# A Two-Helix Minibinder against a DUF1801 Domain-Containing Protein

The target is a DUF1801 domain-containing protein from Rhodobacterales.

Target sequence: MIAFAGHDAYLATRPAAQQVALSDLRTRIARIIPQAEEVISYAMPGFRLGRRVIAGYAGFARNCGYYPHSGKILPQFAAELTAAGFRFTPGALQFTPDHPIPDDLLARLIAARLAEADAHP

Starting design, a 70-residue minibinder: NEEEEEEEERREQLQMLIDMYKGLERNYEELIREIEEAGEISEEQRKELEEILEEMEEVRKNIEELERQQ

Backbone model:
Amino acid sequence: MIAFAGHDAYLATRPAAQQVALSDLRTRIARIIPQAEEVISYAMPGFRLGRRVIAGYAGFARNCGYYPHSGKILPQFAAELTAAGFRFTPGALQFTPDHPIPDDLLARLIAARLAEADAHP
Amino acid sequence: NEEEEEEEERREQLQMLIDMYKGLERNYEELIREIEEAGEISEEQRKELEEILEEMEEVRKNIEELERQQ
């Protein structure tokens, strides 16, 4: 298992286009949930509130990923995600540097996960 | 209780890793189709295929590690 000290160390391993795209996503998430703690879990950057990871991201050869850490969030947005050209499973949203997650969608995805976490404190 | 919270957190992490793996499988399948349509494999495609296979193996190892913690 590959271990990273933090988000900076993880991002340094990525290709230049991914470093830009994922650093932007990191900044946007931190702005939406400024009280969250940055963590690394199973080699993946994440943002934790209390005991719950609210959002995570990663980069791969063909795509980047956004992970709400719940299988119940992305299905709520299935029609919008499909119409906008995103591929997803219940727990993983795929995007690329050329096709990032829009600001308003990201905020709503995070809000939905926060609401879920509040319902099960 | 604390045991139920820990199990839920584990299930959330496991679900994420499984979905990540499914995405990598799709990447693999799409690259194979691109190679077949081209009728030959380029050096760039060969390197990309190796990279995707390594990504899949690493995620699979993380899934196995998480399952061992139960």

Every structure and every binding outcome below was computed, not measured in a laboratory.

## 1. E12Q, N27Q and E34M

The starting design served as the parent sequence. All three replacements lay on the binder's first helix. E12 formed salt bridges with the target's R52 and R113 and packed on its H69; N27 packed on R62 and hydrogen-bonded to N63; E34 formed a salt bridge with R62.

Once the three were adopted, the binder was predicted to bind the target far more loosely, and the parent sequence stood. Q12 kept H69 and hydrogen-bonded to R113, and Q27 kept both of its contacts, but M34 held nothing steadily. Losing a negative charge opposite R62 probably contributed.

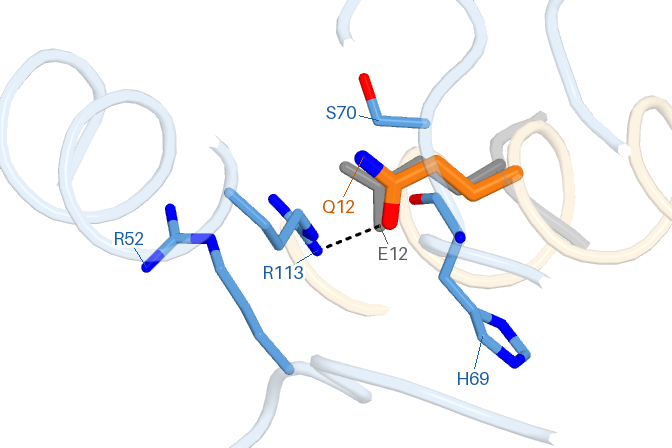
E12Q near target residues R52, H69, S70 and R113, with the old side chain gray, the new one orange and the target blue. Here and below, any dashes link polar atoms that lie close in one sampled model; the description keeps to bonds found in a majority of the models.

## 2. E5D, E8G and L24T

On the first helix, E5 formed a salt bridge with the target's R51, E8 only grazed R52, and L24 packed on F60, an aromatic residue on a strand.

Predicted binding after these replacements was much weaker, and none was kept. The model did not settle on a reliable placement, so the new contacts cannot be read. Threonine is smaller and more polar than leucine, which may suit F60 poorly.

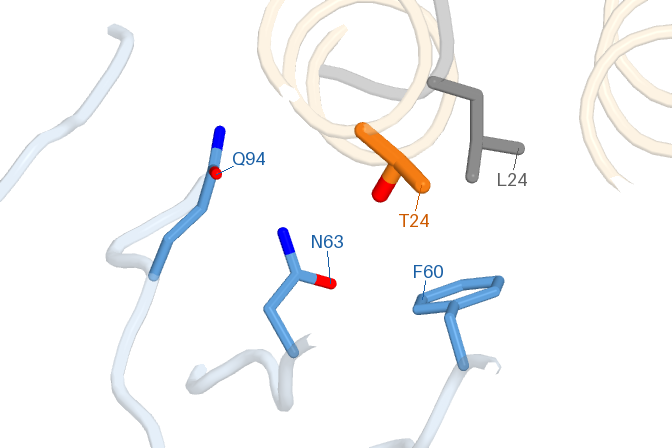
L24T near target residues F60, N63 and Q94.

## 3. D19W, E48I and E58Y

D19, on the first helix, packed on T89 and G91 in a target loop and hydrogen-bonded to the backbone of G91. On the second helix, E48 packed on R62 and formed a salt bridge with it, while E58 packed on I2.

This variant was predicted to bind the target far less tightly than the parent sequence, which was retained. W19 still packed on T89 and G91 and added P90, but its hydrogen bond was gone. I48 kept only packing on R62, and Y58 moved to A43. Elsewhere, the binder's E2 lost its salt bridge with R51. The likeliest reading is that tryptophan's extra surface did not repay the lost polar contacts.

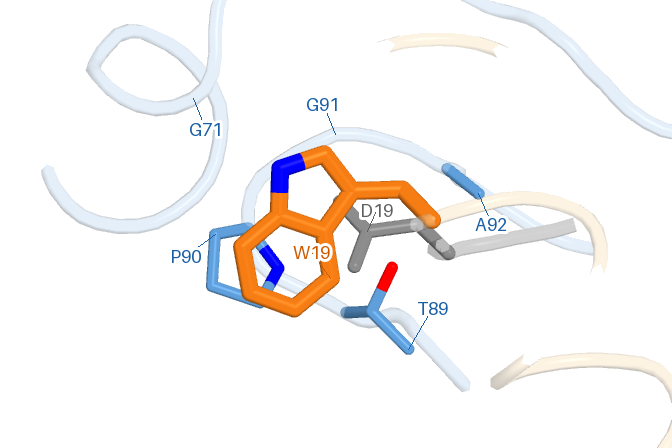
D19W near target residues G71, T89, P90, G91 and A92.

## 4. E12W, M20S and E58Y

E12 again began with its salt bridges to R52 and R113 and its packing on H69. M20, two helical turns along, packed on the target's F60 and Y67, and E58 on I2.

The model estimated that the trio greatly diminished binding, so the parent sequence was unchanged. W12 spread over H69, S70, G71 and K72 without the salt bridges. S20 hydrogen-bonded to Y67 but no longer packed on F60, and Y58 met A43. Serine is probably too small and polar for the aromatic patch facing position 20.

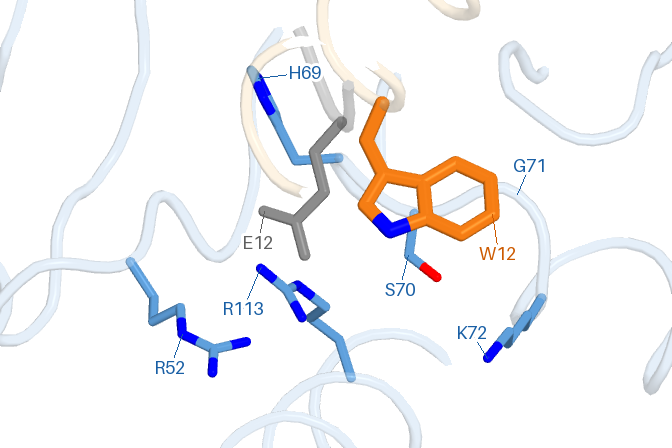
E12W near target residues R52, H69, S70, G71, K72 and R113.

## 5. D19L, N27E and L31Y

D19 supplied the hydrogen bond to G91's backbone and packed on T89 and G91. N27 packed on R62 and hydrogen-bonded to N63, and L31, one turn further along, made slight contact with R62.

Taken as a set, these replacements were predicted to bind the target far less tightly than the parent sequence, and were dropped. No dependable arrangement emerged, so the individual contributions stay hidden. Leucine's side chain cannot hydrogen-bond, a plausible handicap beside G91.

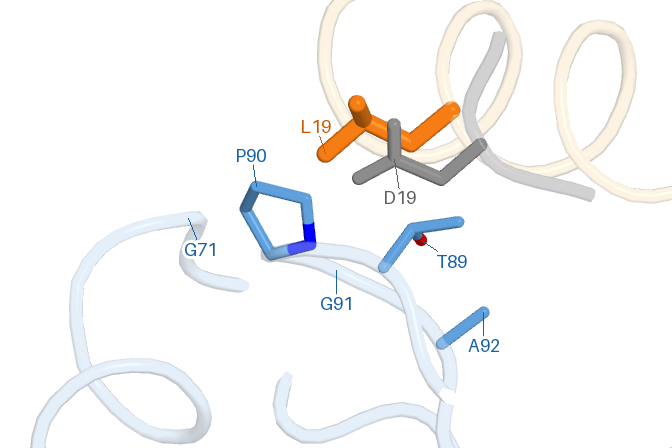
D19L near target residues G71, T89, P90, G91 and A92.

## 6. L24K, E30L and N62T

L24 packed on the target's F60, and E30 formed a salt bridge with R87 in a loop. On the second helix, N62 packed on Y42 and hydrogen-bonded to its backbone.

Once the replacements were in place, the binder was predicted to hold the target much more loosely; the parent sequence remained. The modelled pose was again too uncertain to give new contacts. Leucine at position 30 removed the negative charge that had faced R87, a likely cost.

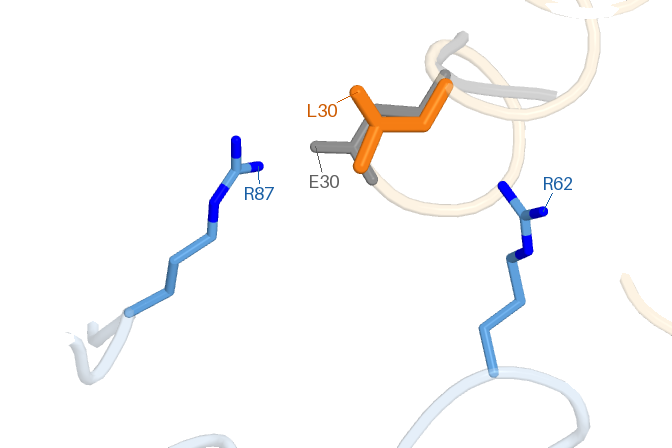
E30L, laid onto the parent's pose, near target residues R62 and R87.

## 7. E2L, E55Q and Q69T

E2, near the start of the first helix, formed a salt bridge with R51. On the second helix, E55 packed on F60 and A61 and hydrogen-bonded to A61's backbone, and Q69 hydrogen-bonded to Y42.

Predicted binding after the replacements was weaker, and the parent sequence was kept. L2 scarcely met R51. Q55 kept F60 and the backbone hydrogen bond but lost its packing on A61, while T69 made no lasting contact. The binder's E51 gained a salt bridge with R14, and I52 packed on A61. Threonine, shorter than glutamine, may not have reached Y42.

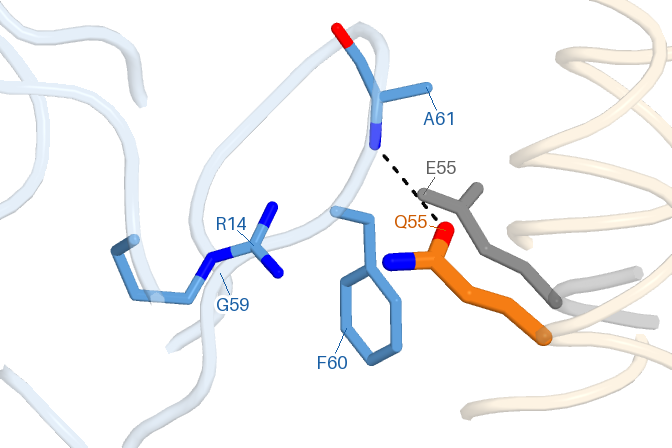
E55Q near target residues R14, G59, F60 and A61.

## 8. D19A, N27Q and I52W

D19 touched T89 and G91 as before, including the hydrogen bond to G91's backbone. N27 worked against R62 and N63, and I52, on the second helix, packed on R62.

This variant was predicted to bind the target far less tightly than the parent sequence, and nothing was carried forward. Its pose was not reliable enough to say what the new side chains touched. Alanine offers no polar group to replace aspartate's, which may have mattered at position 19.

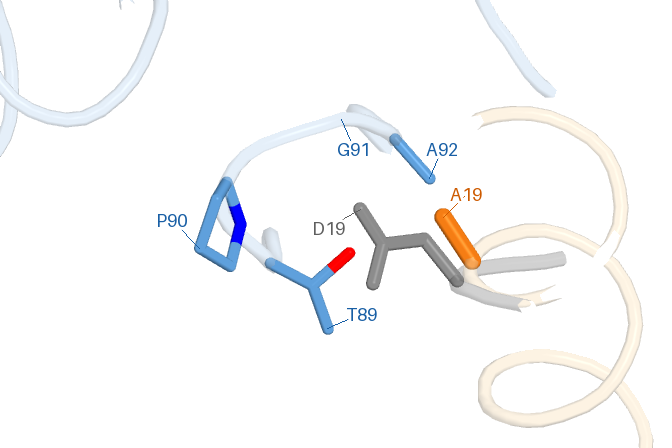
D19A, laid onto the parent's pose, near target residues T89, P90, G91 and A92.

## 9. E5D, N27D and N62L

E5 formed a salt bridge with R51. N27 packed on R62 and hydrogen-bonded to N63, and N62 packed on Y42 and hydrogen-bonded to its backbone.

The model estimated that the trio boosted binding, and all three replacements entered the parent sequence. D5 kept the salt bridge and also packed on R51; D27 kept both of N27's contacts. L62 exchanged the hydrogen bond for packing on M1 and Y42. Elsewhere, D19 gained a hydrogen bond to T89, while E2 lost R51 and E12 lost R113. Nonpolar leucine plausibly suits M1 and Y42, though the gain cannot be assigned to one replacement.

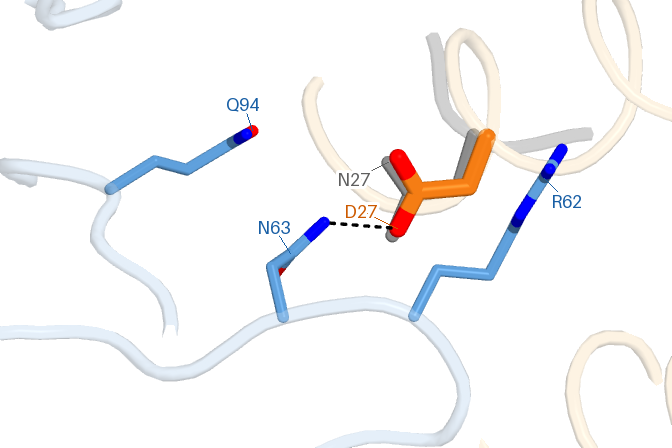
N27D near target residues R62, N63 and Q94.

## 10. D19Y, E34S and E51K

D19 now hydrogen-bonded to both T89 and G91's backbone while packing on both residues. E34 formed a salt bridge with R62, and E51, on the second helix, lightly touched A61.

Taken together, the replacements were predicted to bind far less tightly than the parent sequence, and were rejected. Y19 packed on G71, T89, P90 and G91 but lost both hydrogen bonds. S34 had no steady partner, and K51 packed on A61. E12 regained salt bridges with R52 and R113. Broad aromatic packing again seems a poor exchange for aspartate's polar contacts.

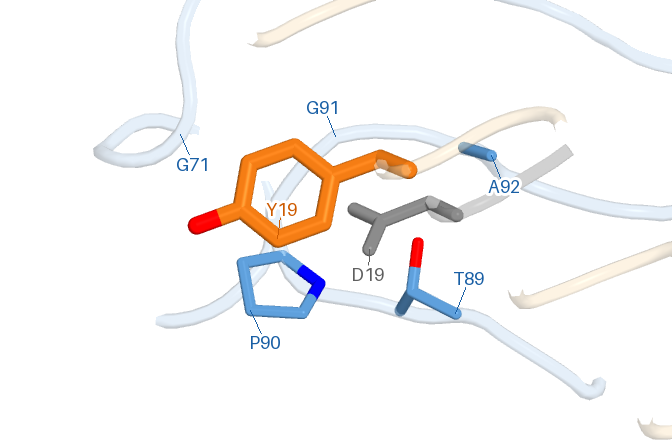
D19Y near target residues G71, T89, P90, G91 and A92.

## 11. Q13I, D27Y and E58L

Q13, on the first helix, packed on Y42 and H69 and hydrogen-bonded to H69. D27 packed on R62 and hydrogen-bonded to N63, and E58 brushed M1.

Once these were adopted, the binder was predicted to bind much more loosely, so the parent sequence stood. I13 kept only Y42, Y27 kept only R62, and L58 touched nothing steadily. L62 also lost Y42. Isoleucine's side chain cannot form the hydrogen bond that glutamine made, one probable loss among several.

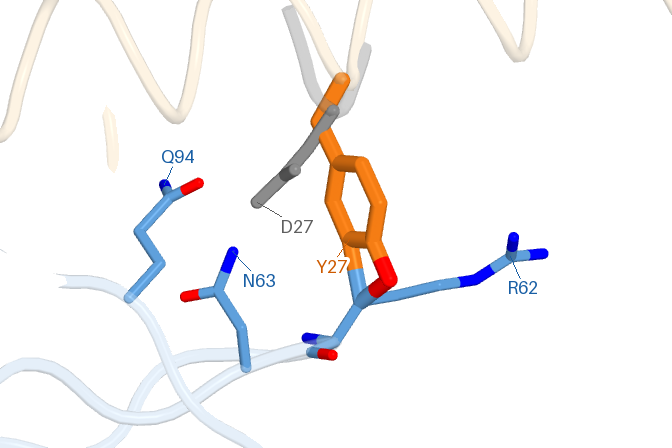
D27Y near target residues R62, N63 and Q94.

## 12. E12I, E30Q and E48Q

E12 now packed on S70. E30 formed a salt bridge with R87, and E48 packed on R62 and formed a salt bridge with it.

Binding after the replacements was predicted to be weaker, and the parent sequence was retained. I12 packed on H69, Q30 had no stable contact, and Q48 kept a hydrogen bond to R62. Neutral glutamine probably could not replace glutamate's charge opposite these arginines.

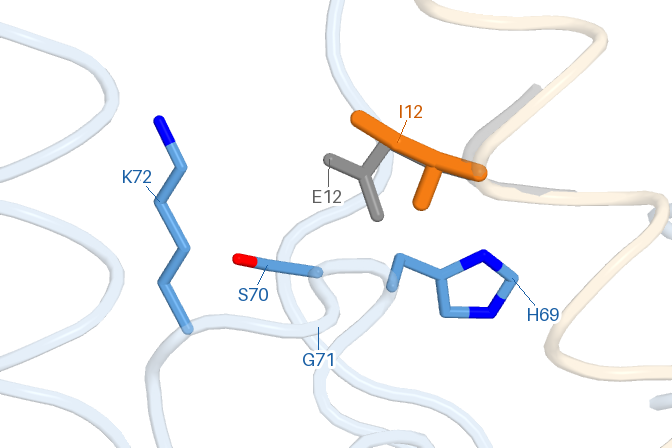
E12I near target residues H69, S70, G71 and K72.

## 13. D27W, E55A and L62V

D27 packed on R62 and hydrogen-bonded to N63. E55 packed on F60 and A61 and hydrogen-bonded to A61's backbone, and L62 packed on M1 and Y42.

This variant was predicted to bind far less tightly than the parent sequence, which stayed in place. The whole binder shifted: W27 packed on F60 and Q94, A55 kept only F60, V62 kept only Y42, and D5 lost R51. Alanine cannot make E55's side-chain hydrogen bond, but the shift obscures each replacement's share.

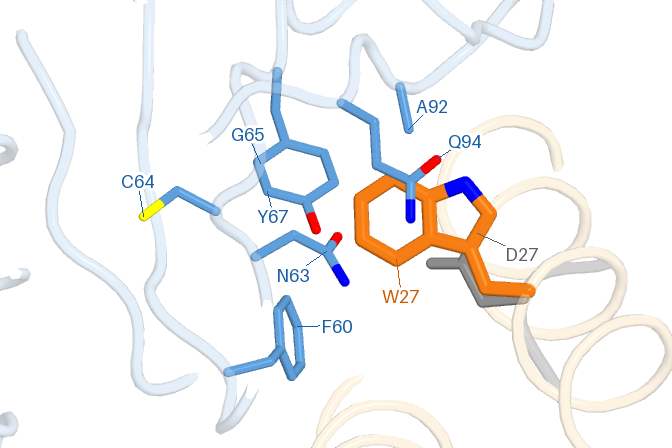
D27W, with the parent laid onto the new pose, near target residues F60, N63, C64, G65, Y67, A92 and Q94.

## 14. D5E, M20I and E65I

D5 packed on R51 and formed a salt bridge with it. M20 packed on M44, F60 and Y67, and E65, on the second helix, barely met M1.

The model estimated that the trio left binding about the same, and the parent sequence kept D5, M20 and E65. E5 retained the salt bridge, I20 touched the same three residues, and I65 had no steady contact. Exchanging acid for acid and nonpolar for nonpolar probably preserved the main chemistry.

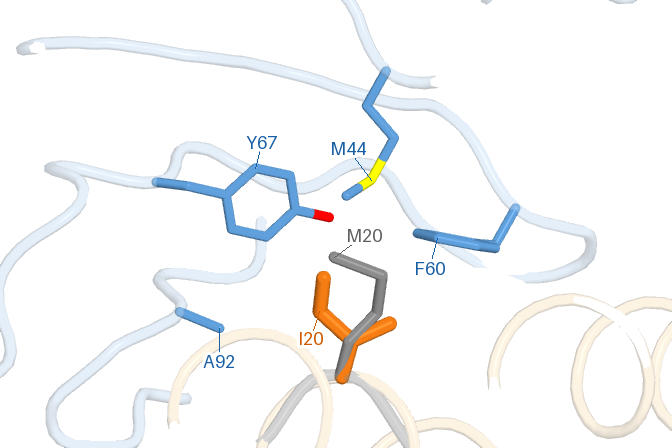
M20I near target residues M44, F60, Y67 and A92.

## 15. E12N, M16I and M20I

E12 packed on S70. M16, one turn along, packed on Y67 and H69, and M20 on M44, F60 and Y67.

Taken together, these replacements were predicted to bind more tightly than the parent sequence, and all three were carried forward. N12 packed on H69 and hydrogen-bonded to its backbone. I16 added G91 to its earlier contacts, while I20 kept the same set. D5 gained a salt bridge with R52, and Q13 exchanged its hydrogen bond to H69 for one to S41. Asparagine's small polar side chain appears to suit H69's backbone, although the gain belongs to the set.

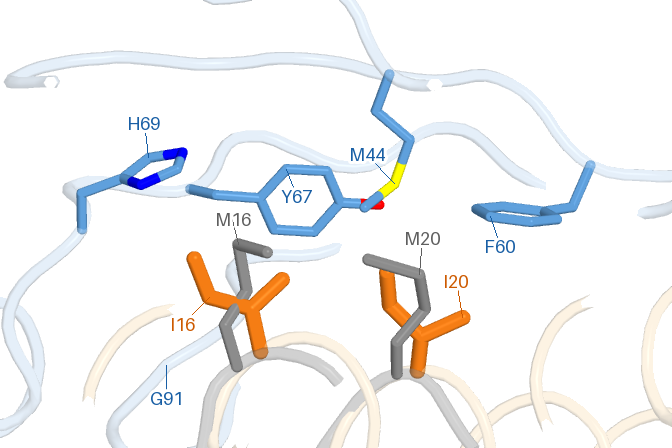
M16I and M20I near target residues M44, F60, Y67, H69 and G91.

## 16. N12Q, L24I and L31Q

N12 packed on H69 and hydrogen-bonded to its backbone. L24 packed on F60, and L31 on R62.

Predicted binding after the replacements was much weaker, and the parent sequence stood. The binder shifted, and D5 lost its salt bridges with R51 and R52. I24 and Q31 kept their contacts, but Q12 found no steady one. Glutamine's greater length may have disturbed the fit near H69, though the shift leaves this uncertain.

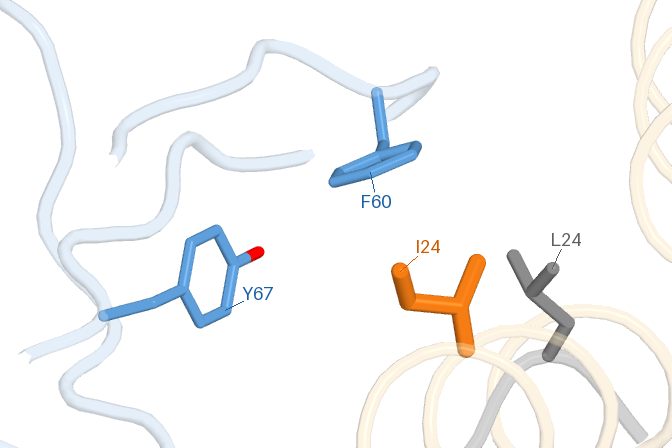
L24I, with the parent laid onto the new pose, near target residues F60 and Y67.

## The final design

The best design came from trial 15. It differs from the start by E5D, E12N, M16I, M20I, N27D and N62L, and was predicted to bind far more tightly.

Final sequence: NEEEDEEEERRNQLQILIDIYKGLERDYEELIREIEEAGEISEEQRKELEEILEEMEEVRKLIEELERQQ

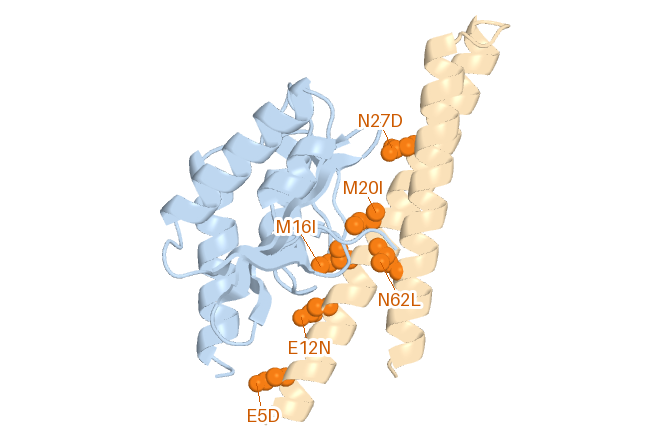
The whole final complex, with the target pale blue, the binder pale orange and the side chains that differ from the start as orange spheres.

## What this target wants from a binder

The predictions favor acids facing the target's arginines: D5 toward R51 and R52, E9 toward R113, E30 toward R87, and E34 and E48 toward R62. Every neutral replacement tried at positions 30, 34 and 48 came in a weaker set.

Position 19 favors aspartate, which hydrogen-bonds to T89 and G91's backbone. Alanine, leucine, tryptophan and tyrosine all appeared in much weaker sets. Position 12 favors a small polar side chain, asparagine, beside H69; glutamine, isoleucine and tryptophan fared worse in their combinations.

Nonpolar side chains suit positions 16, 20 and 24, against Y67, F60 and M44, and leucine suits position 62, against M1 and Y42. Serine at 20 and threonine or lysine at 24 are best avoided. Leucine is the safer choice at 24, since isoleucine also came in a much weaker set.

Aspartate at 27 is favored beside R62 and N63, with bulky aromatics there best avoided. Since replacements were always tested in threes, these remain leanings, not isolated effects.